# Designing a minibinder against queuine tRNA-ribosyltransferase

An arginine stands beside an aspartate in a loop of queuine tRNA-ribosyltransferase from unclassified Nitrososphaerota, adding charge to a site otherwise rich in alanine and leucine. A 63-residue minibinder was varied against this site. All structures and binding outcomes were computed, not measured.

Target sequence, possibly a single domain: MDGEAKVRHTLDALFGQGVSRRLPRGIELERSRKNGRIKAVWHDGAVLCTLRPDGGIALSVRLAQMLLKSRRFAESCVEVSDEAAPFVASGRSVFCAHVTRCGTNVRAAADVAVVSRGRVIAVGRAALPHALVTSLDRGVAVRVRNGLKGGGGDGAR

Starting binder: MSDHEQLVQRLKDNWDKFAELLKNSKDPAIAAAARAGDIDAIVSIFPDDELKVILDTLQEQFD

Structure prediction before any mutation:
Amino acid sequence: MDGEAKVRHTLDALFGQGVSRRLPRGIELERSRKNGRIKAVWHDGAVLCTLRPDGGIALSVRLAQMLLKSRRFAESCVEVSDEAAPFVASGRSVFCAHVTRCGTNVRAAADVAVVSRGRVIAVGRAALPHALVTSLDRGVAVRVRNGLKGGGGDGAR
Amino acid sequence: MSDHEQLVQRLKDNWDKFAELLKNSKDPAIAAAARAGDIDAIVSIFPDDELKVILDTLQEQFD
């Protein structure tokens, strides 16, 4: 399987069939010098995502915004209240109390996009799955890696 | 002890911390199972690999 096809299949498996159709043309693949594993996907001099050794993908805000044009990607998204949105965009984590909608594909440890008013405001990893995010009144729902305005937690996570 | 049994035991060992949160769940099945102390029902909702992450998250936040 060529590298671009592998990236497309991985995106579709993680975030919904067909979401990879939103990848722009002209992506470039960064590979490990040790074993040739695809580490990152670049476009126009910026990282769109990284591929983790465990099989997951760390999304950029930019890639998540592109994927959001696919209806299936909405199920990998967490929507937050207008009140919480500025804090999340600046890099603060999302608590269950902030969540107004949680996609059914949100699994614990999965990468997710955080959305407000149709716009991706952050990306990170779900700390709790859909069933708990939608049903609990406290606790962290998403550990934000990057906010739209910059900032966030440790990028190594 | 199996990985599954270890997860069950972990939930039992930390039940005081987790029970109050789960009893207040807006999901009636989760809340009812938590009130009854039905740990097997709680465990059956999630795959084991996901349950491990959930327990790590809840324990970290309430320690």
């Amino acid at each position: 399987m060529d590298g671009e096809a592998k990236v497309r299949h991985t995106l579709d498996a993680l975030f919904g069939q067909g979401v990879s159709r939103r990848l722009p043309r002209g992506i470039e693949l960064e590979r490990s010098r040790k074993n040739g594993r695809i580490k990152a996907v670049w476009h126009d001099g910026a990282v769109l995502c990284t591929l983790r050794p465990d099989g997951g993908i760390a999304l950029s805000v930019r890639l998540a915004q592109m994927l959001l044009k696919s209806r299936r990607f909405a199920e990998s998204c967490v929507e937050v209240s207008d009140e919480a949105a500025p804090f999340v965009a600046s890099g603060r984590s999302v608590f269950c109390a902030h969540v107004t909608r949680c996609g059914t594909n949100v699994r614990a440890a999965a990468d997710v996009a955080v959305v407000s008013r149709g716009r991706v405001i952050a990306v990170g990893r779900a700390a709790l799955p859909h069933a708990l995010v939608t049903s609990l009144d406290r606790g962290v729902a998403v550990r934000v890696r990057n906010g739209l305005k910059g900032g966030g937690g440790d990028g190594a996570r | 002890m199996s990985d599954h049994e270890q997860l069950v035991q972990r939930l039992k060992d930390n039940w005081d911390k987790f029970a109050e949160l789960l009893k207040n769940s807006k999901d009636p099945a989760i809340a009812a199972a938590a009130r009854a102390g039905d740990i097997d029902a709680i465990v059956s909702i999630f795959p084991d690999d996901e349950l491990k992450v959930i327990l790590d998250t809840l324990q970290e936040q309430f320690d």

The binder's fourth helix initially lay across target Ala108 and Ala127 to Pro129, while binder Leu21 met target Leu136 and Arg138. Substitutions below are always in the binder.

## Trial 1

Ile30 to Met with Val53 to Tyr ranked higher than the start and became the current lead. In helix 4, Val53 had touched only target Ala108; tyrosine also covered Ala109 and Ala127 and hydrogen-bonded to Arg143. Met30, in helix 2, rested on target Leu132, which isoleucine had only grazed. Either substitution could have helped.

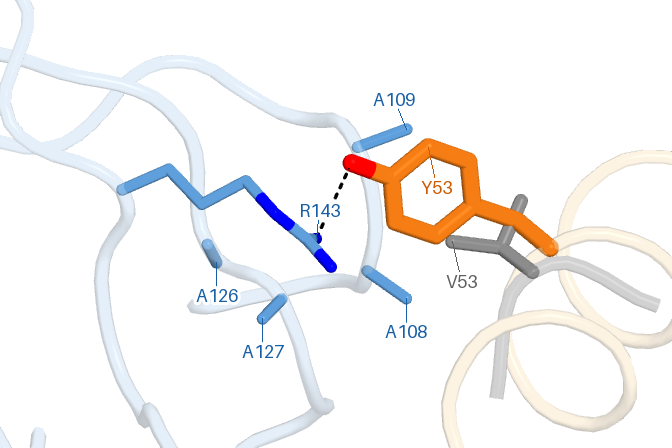
Val53 to Tyr near target Ala108, Ala109, Ala127 and Arg143, with the old side chain gray, the new one orange and target residues blue. Dashes in these pictures mark polar contacts in a single prediction; the text follows the consensus of the predictions, so the two can differ.

## Trial 2

Asp27 to Asn with Phe62 to His ranked far lower, and no reliable complex emerged. Loop residue Asp27 had touched target Ala131, while Phe62 in helix 4 had lain against target Leu136 and Arg138. A smaller, more polar ring may have suited that leucine poorly.

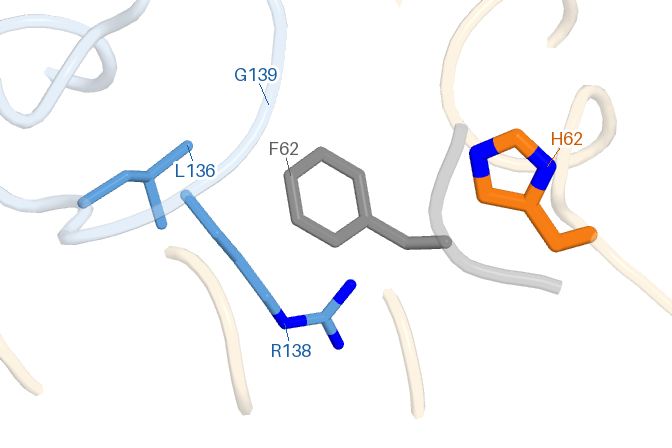
Phe62 to His, overlaid on the earlier pose, near target Leu136, Arg138 and Gly139.

## Trial 3

Leu21 to Glu, in helix 1, was predicted to strengthen binding greatly and was carried forward. Glutamate kept leucine's contact with target Leu136, adding a hydrogen bond to the Asp137 backbone and a salt bridge with Arg138. These polar contacts apparently outweighed the nearby negative charge of Asp137. The backbone of binder Lys17 also gained a hydrogen bond to Arg138.

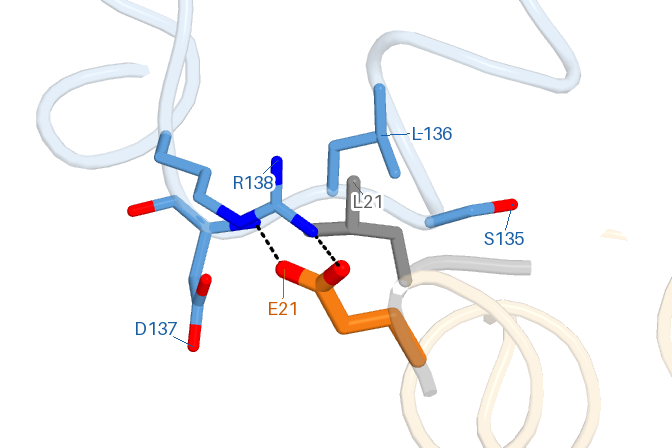
Leu21 to Glu, with the old binder overlaid on the new pose, near target Leu136, Asp137 and Arg138.

## Trial 4

Ala32 to Arg with Thr57 to Ser gave a better predicted binder, which became the current lead. Position 32 had no consistent target contact either way. Ser57, in helix 4, kept threonine's hydrogen bond to the target Ala127 backbone and its packing against Ala127 and Leu128. Binder Gln61 gained a hydrogen bond to target Arg138, but salt bridges to Arg107 and Arg143 disappeared, leaving no clear explanation.

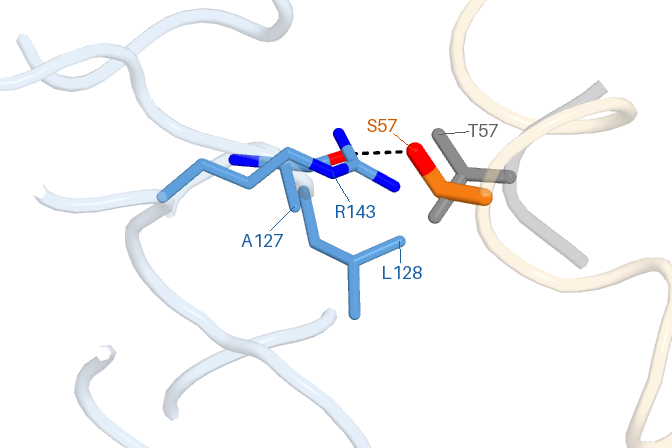
Thr57 to Ser near target Ala127, Leu128 and Arg143.

## Trial 5

Arg10 to Tyr with Tyr53 to Phe was predicted to boost binding, and both were kept. Position 10 stayed clear of the target. Phe53 covered the same target alanines without the hydrogen bond to Arg143, so that bond seemed dispensable. Binder Lys26 gained a backbone hydrogen bond with target Thr134, and binder Leu58 reached target Leu132. Neither substitution was tested alone.

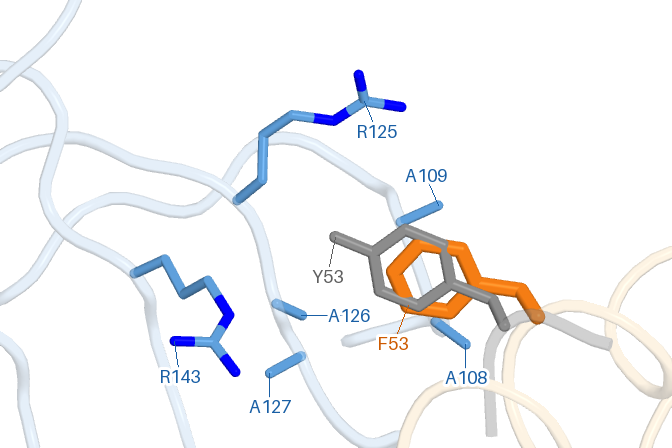
Tyr53 to Phe near target Ala108, Ala109, Ala127 and Arg143.

## Trial 6

Phe53 to Asp ranked about level with the current lead and was not adopted. Aspartate still touched target Ala108 and Ala109 but no longer reached Ala127. An aromatic ring was apparently unnecessary here.

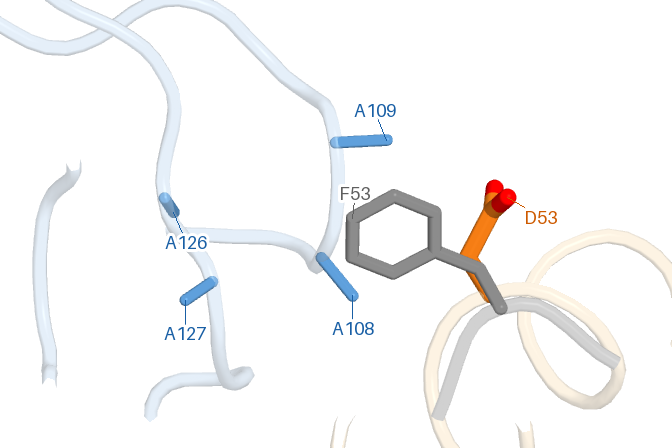
Phe53 to Asp near target Ala108, Ala109 and Ala127.

## Trial 7

Glu21 to Gln with Phe62 to Leu produced a poorer predicted binder. Glutamine preserved the hydrogen bond to the target Asp137 backbone but gave up the Arg138 salt bridge. Leu62 touched only target Arg138, whereas the ring had also reached Leu136 and Gly139. Either loss could have contributed.

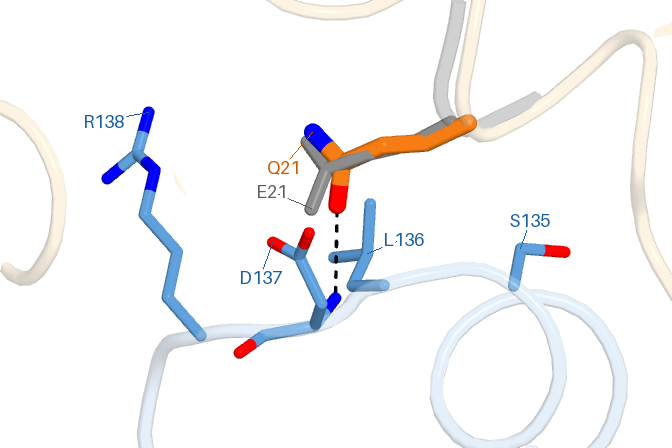
Glu21 to Gln near target Leu136, Asp137 and Arg138.

## Trial 8

Ile54 to Glu with Glu60 to Asn ranked far lower, with no dependable pose. In helix 4, Ile54 had fitted against target Ala108 and Pro129, and Glu60 had paired with target Arg143. Placing a charge on that nonpolar patch was plausibly costly, though the salt bridge was removed too.

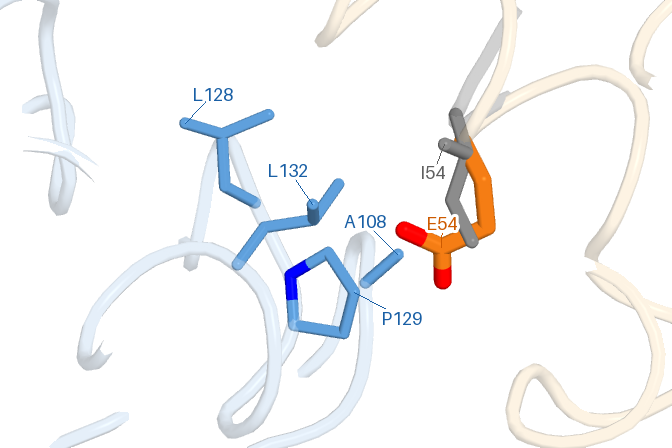
Ile54 to Glu, overlaid on the earlier pose, near target Ala108, Pro129 and Leu132.

## Trial 9

Asp27 to His with Phe53 to Asp left predicted binding essentially unchanged, and the current lead stood. His27 touched target Ala131 as aspartate had, and Asp53 behaved as in trial 6. Position 27 thus seemed tolerant, which pointed toward Phe62 to His as the liability in trial 2.

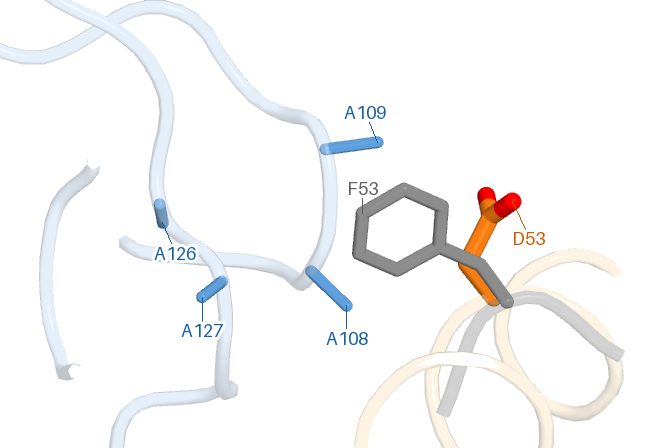
Phe53 to Asp beside target Ala108, Ala109 and Ala127.

## Trial 10

Glu21 to Lys with Ser25 to Asn was predicted to diminish binding sharply. Lysine formed a salt bridge with target Asp137 but lost both the hydrogen bond to its backbone and the pairing with Arg138. In the binder's loop, Asn25 kept serine's hydrogen bond to target Ser135 and added one to the Ala131 backbone. A positive charge near Arg138 was a plausible cause, although Asn25 could have shared the blame.

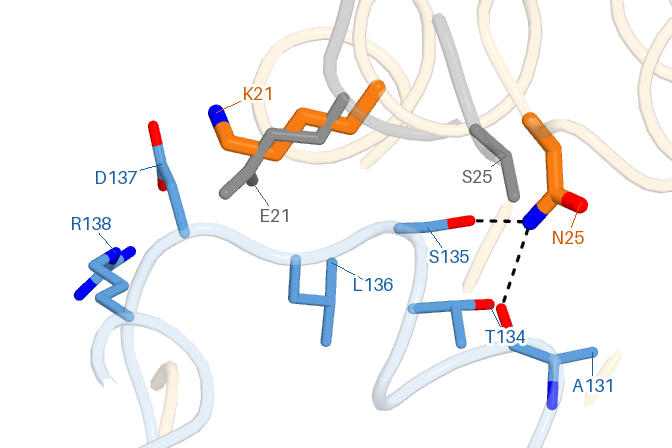
Glu21 to Lys and Ser25 to Asn near target Ala131, Ser135, Asp137 and Arg138.

## Trial 11

Phe18 to Trp with Glu50 to Leu ranked much lower, and its placement was uncertain. Phe18, in helix 1, had only brushed target Leu136 and Arg138. Glu50, in helix 4, had lain against target Arg107 and Ala108 and hydrogen-bonded to the latter's backbone, which a leucine side chain cannot do. The bulkier tryptophan might also have disturbed the binder's fold.

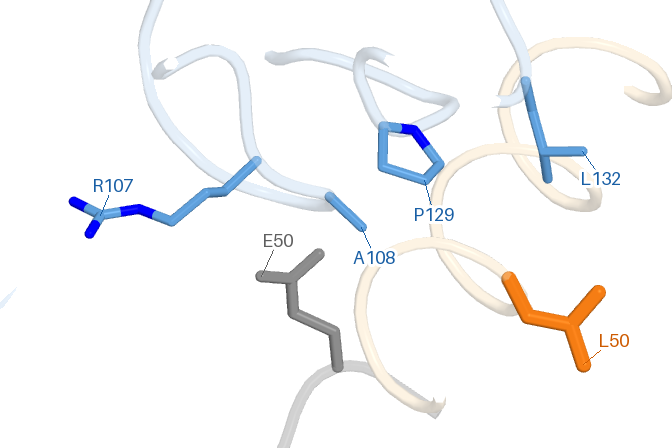
Glu50 to Leu, overlaid on the earlier pose, near target Arg107 and Ala108.

## Trial 12

Glu21 to Gln with Asp27 to Ser ranked about the same as the current lead and was not kept. Ser27 maintained contact with target Ala131, and Gln21 again held the target Asp137 backbone without a salt bridge. This suggested that the hydrogen bond mattered more than the charge, and that Phe62 to Leu drove the decline in trial 7.

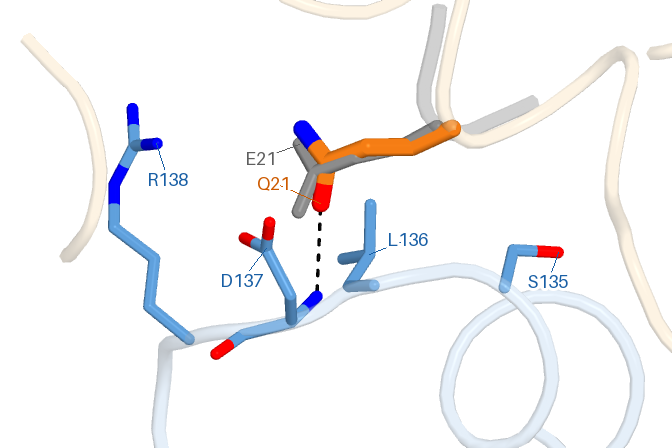
Glu21 to Gln beside target Leu136, Asp137 and Arg138.

## Trial 13

Phe18 to Val with Ser57 to Leu made a far poorer predicted binder, lacking a trustworthy pose. Leucine removed the hydroxyl available to the target Ala127 backbone and may have crowded that spot. Shrinking Phe18, marginal at the interface, could instead have loosened the binder's own packing.

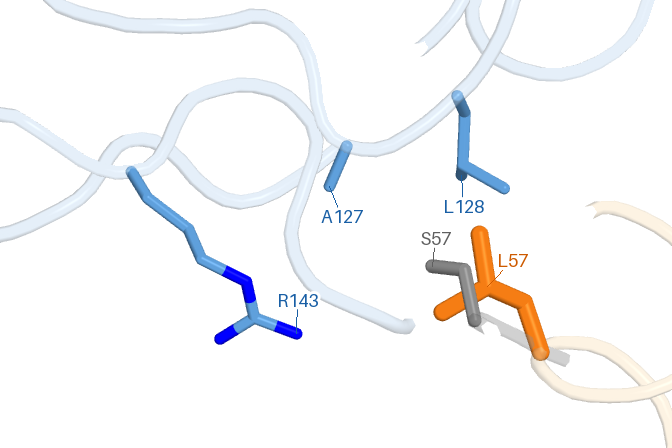
Ser57 to Leu near target Ala127, Leu128 and Arg143.

## Trial 14

His4 to Arg with Ile54 to Val was predicted to weaken binding. Position 4 had no lasting target contact with either residue. The shorter Val54 still touched target Pro129 but lost Ala108, suggesting that isoleucine's extra carbon was useful. Binder Asp27 and Met30 also lost contact with target Ala131.

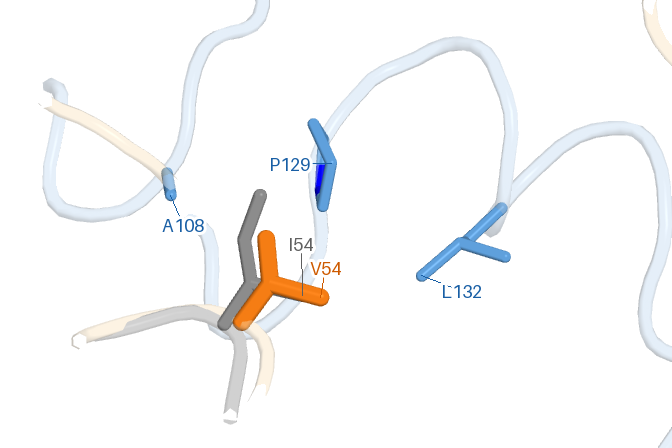
Ile54 to Val near target Ala108, Pro129 and Leu132.

## Trial 15

Met30 to His with Ile54 to Pro ranked far lower and yielded no convincing complex. Met30 had rested on target Ala131, a nonpolar contact less suited to histidine. Proline probably distorted helix 4 where Ile54 had met target Ala108 and Pro129, but the effects were not separated.

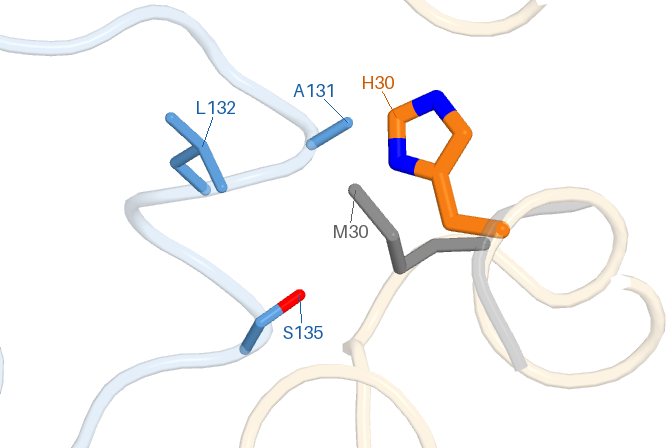
Met30 to His, overlaid on the earlier pose, near target Ala131, Leu132 and Ser135.

## Trial 16

Glu21 to Gln with Phe46 to Asn was predicted to weaken binding severely, leaving the pose unresolved. Loop residue Phe46 had covered target Pro129, Ala131 and Leu132. Since Gln21 was tolerated in trial 12, the likelier cause was putting a small polar amide on this hydrophobic patch.

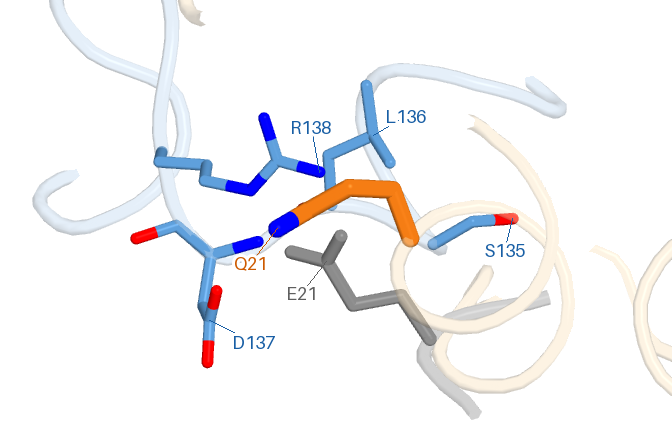
Glu21 to Gln, overlaid on the earlier pose, near target Leu136, Asp137 and Arg138.

## Trial 17

Ile45 to Phe, in helix 3, made little difference to predicted binding and was not adopted. Isoleucine had just skimmed target Ala131, and phenylalanine made no persistent contact, so the larger side chain seemed to add nothing.

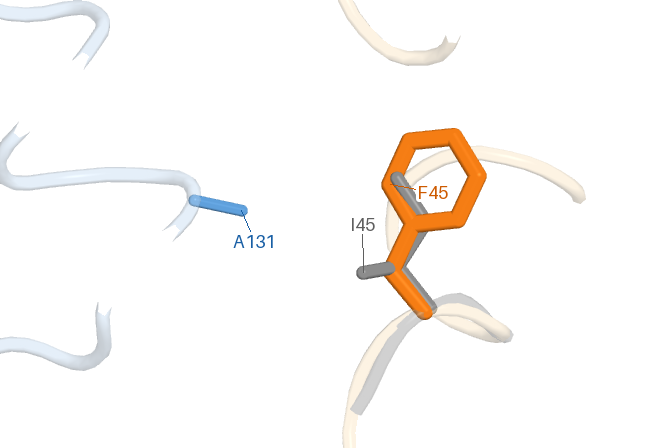
Ile45 to Phe near target Ala131.

## The final design and what the target favored

The design from trial 5 was the overall best, ranking far above the start with a confidently predicted interface. It carried Tyr10, Glu21, Met30, Arg32, Phe53 and Ser57.

Final binder: MSDHEQLVQYLKDNWDKFAEELKNSKDPAMARAARAGDIDAIVSIFPDDELKFILDSLQEQFD

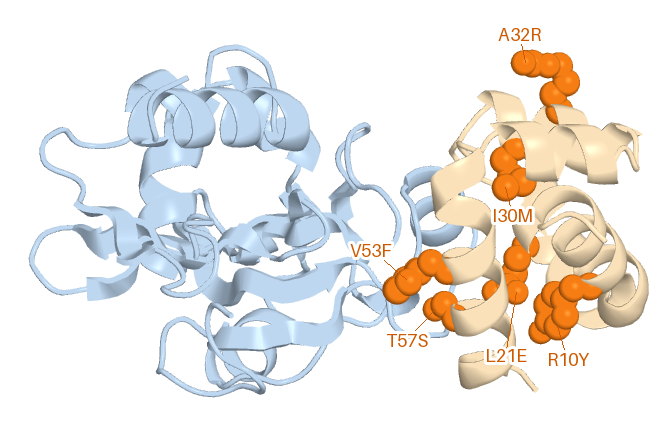
The final complex, with the target pale blue, the binder pale orange and side chains that differ from the start as orange spheres.

The predictions favored a side chain at binder position 21 that could hydrogen-bond to the target Asp137 backbone. Glutamate, which also paired with Arg138, gave the clearest gain, and glutamine could stand in for it.

Evidence from paired substitutions was less certain. It favored hydrophobic coverage from binder Phe46 over target Pro129 and Leu132, Ile54 against Ala108 and Pro129, and Phe62 over Leu136 and Arg138. It also supported binder Glu50 and a small hydroxyl residue at 57, which bonded to the target backbone at Ala108 and Ala127, respectively. Binder positions 27, 45 and 53 appeared flexible.

The predictions argued against lysine at binder position 21, smaller or polar replacements at 46, 54 and 62, proline within helix 4, and leucine at 50 or 57.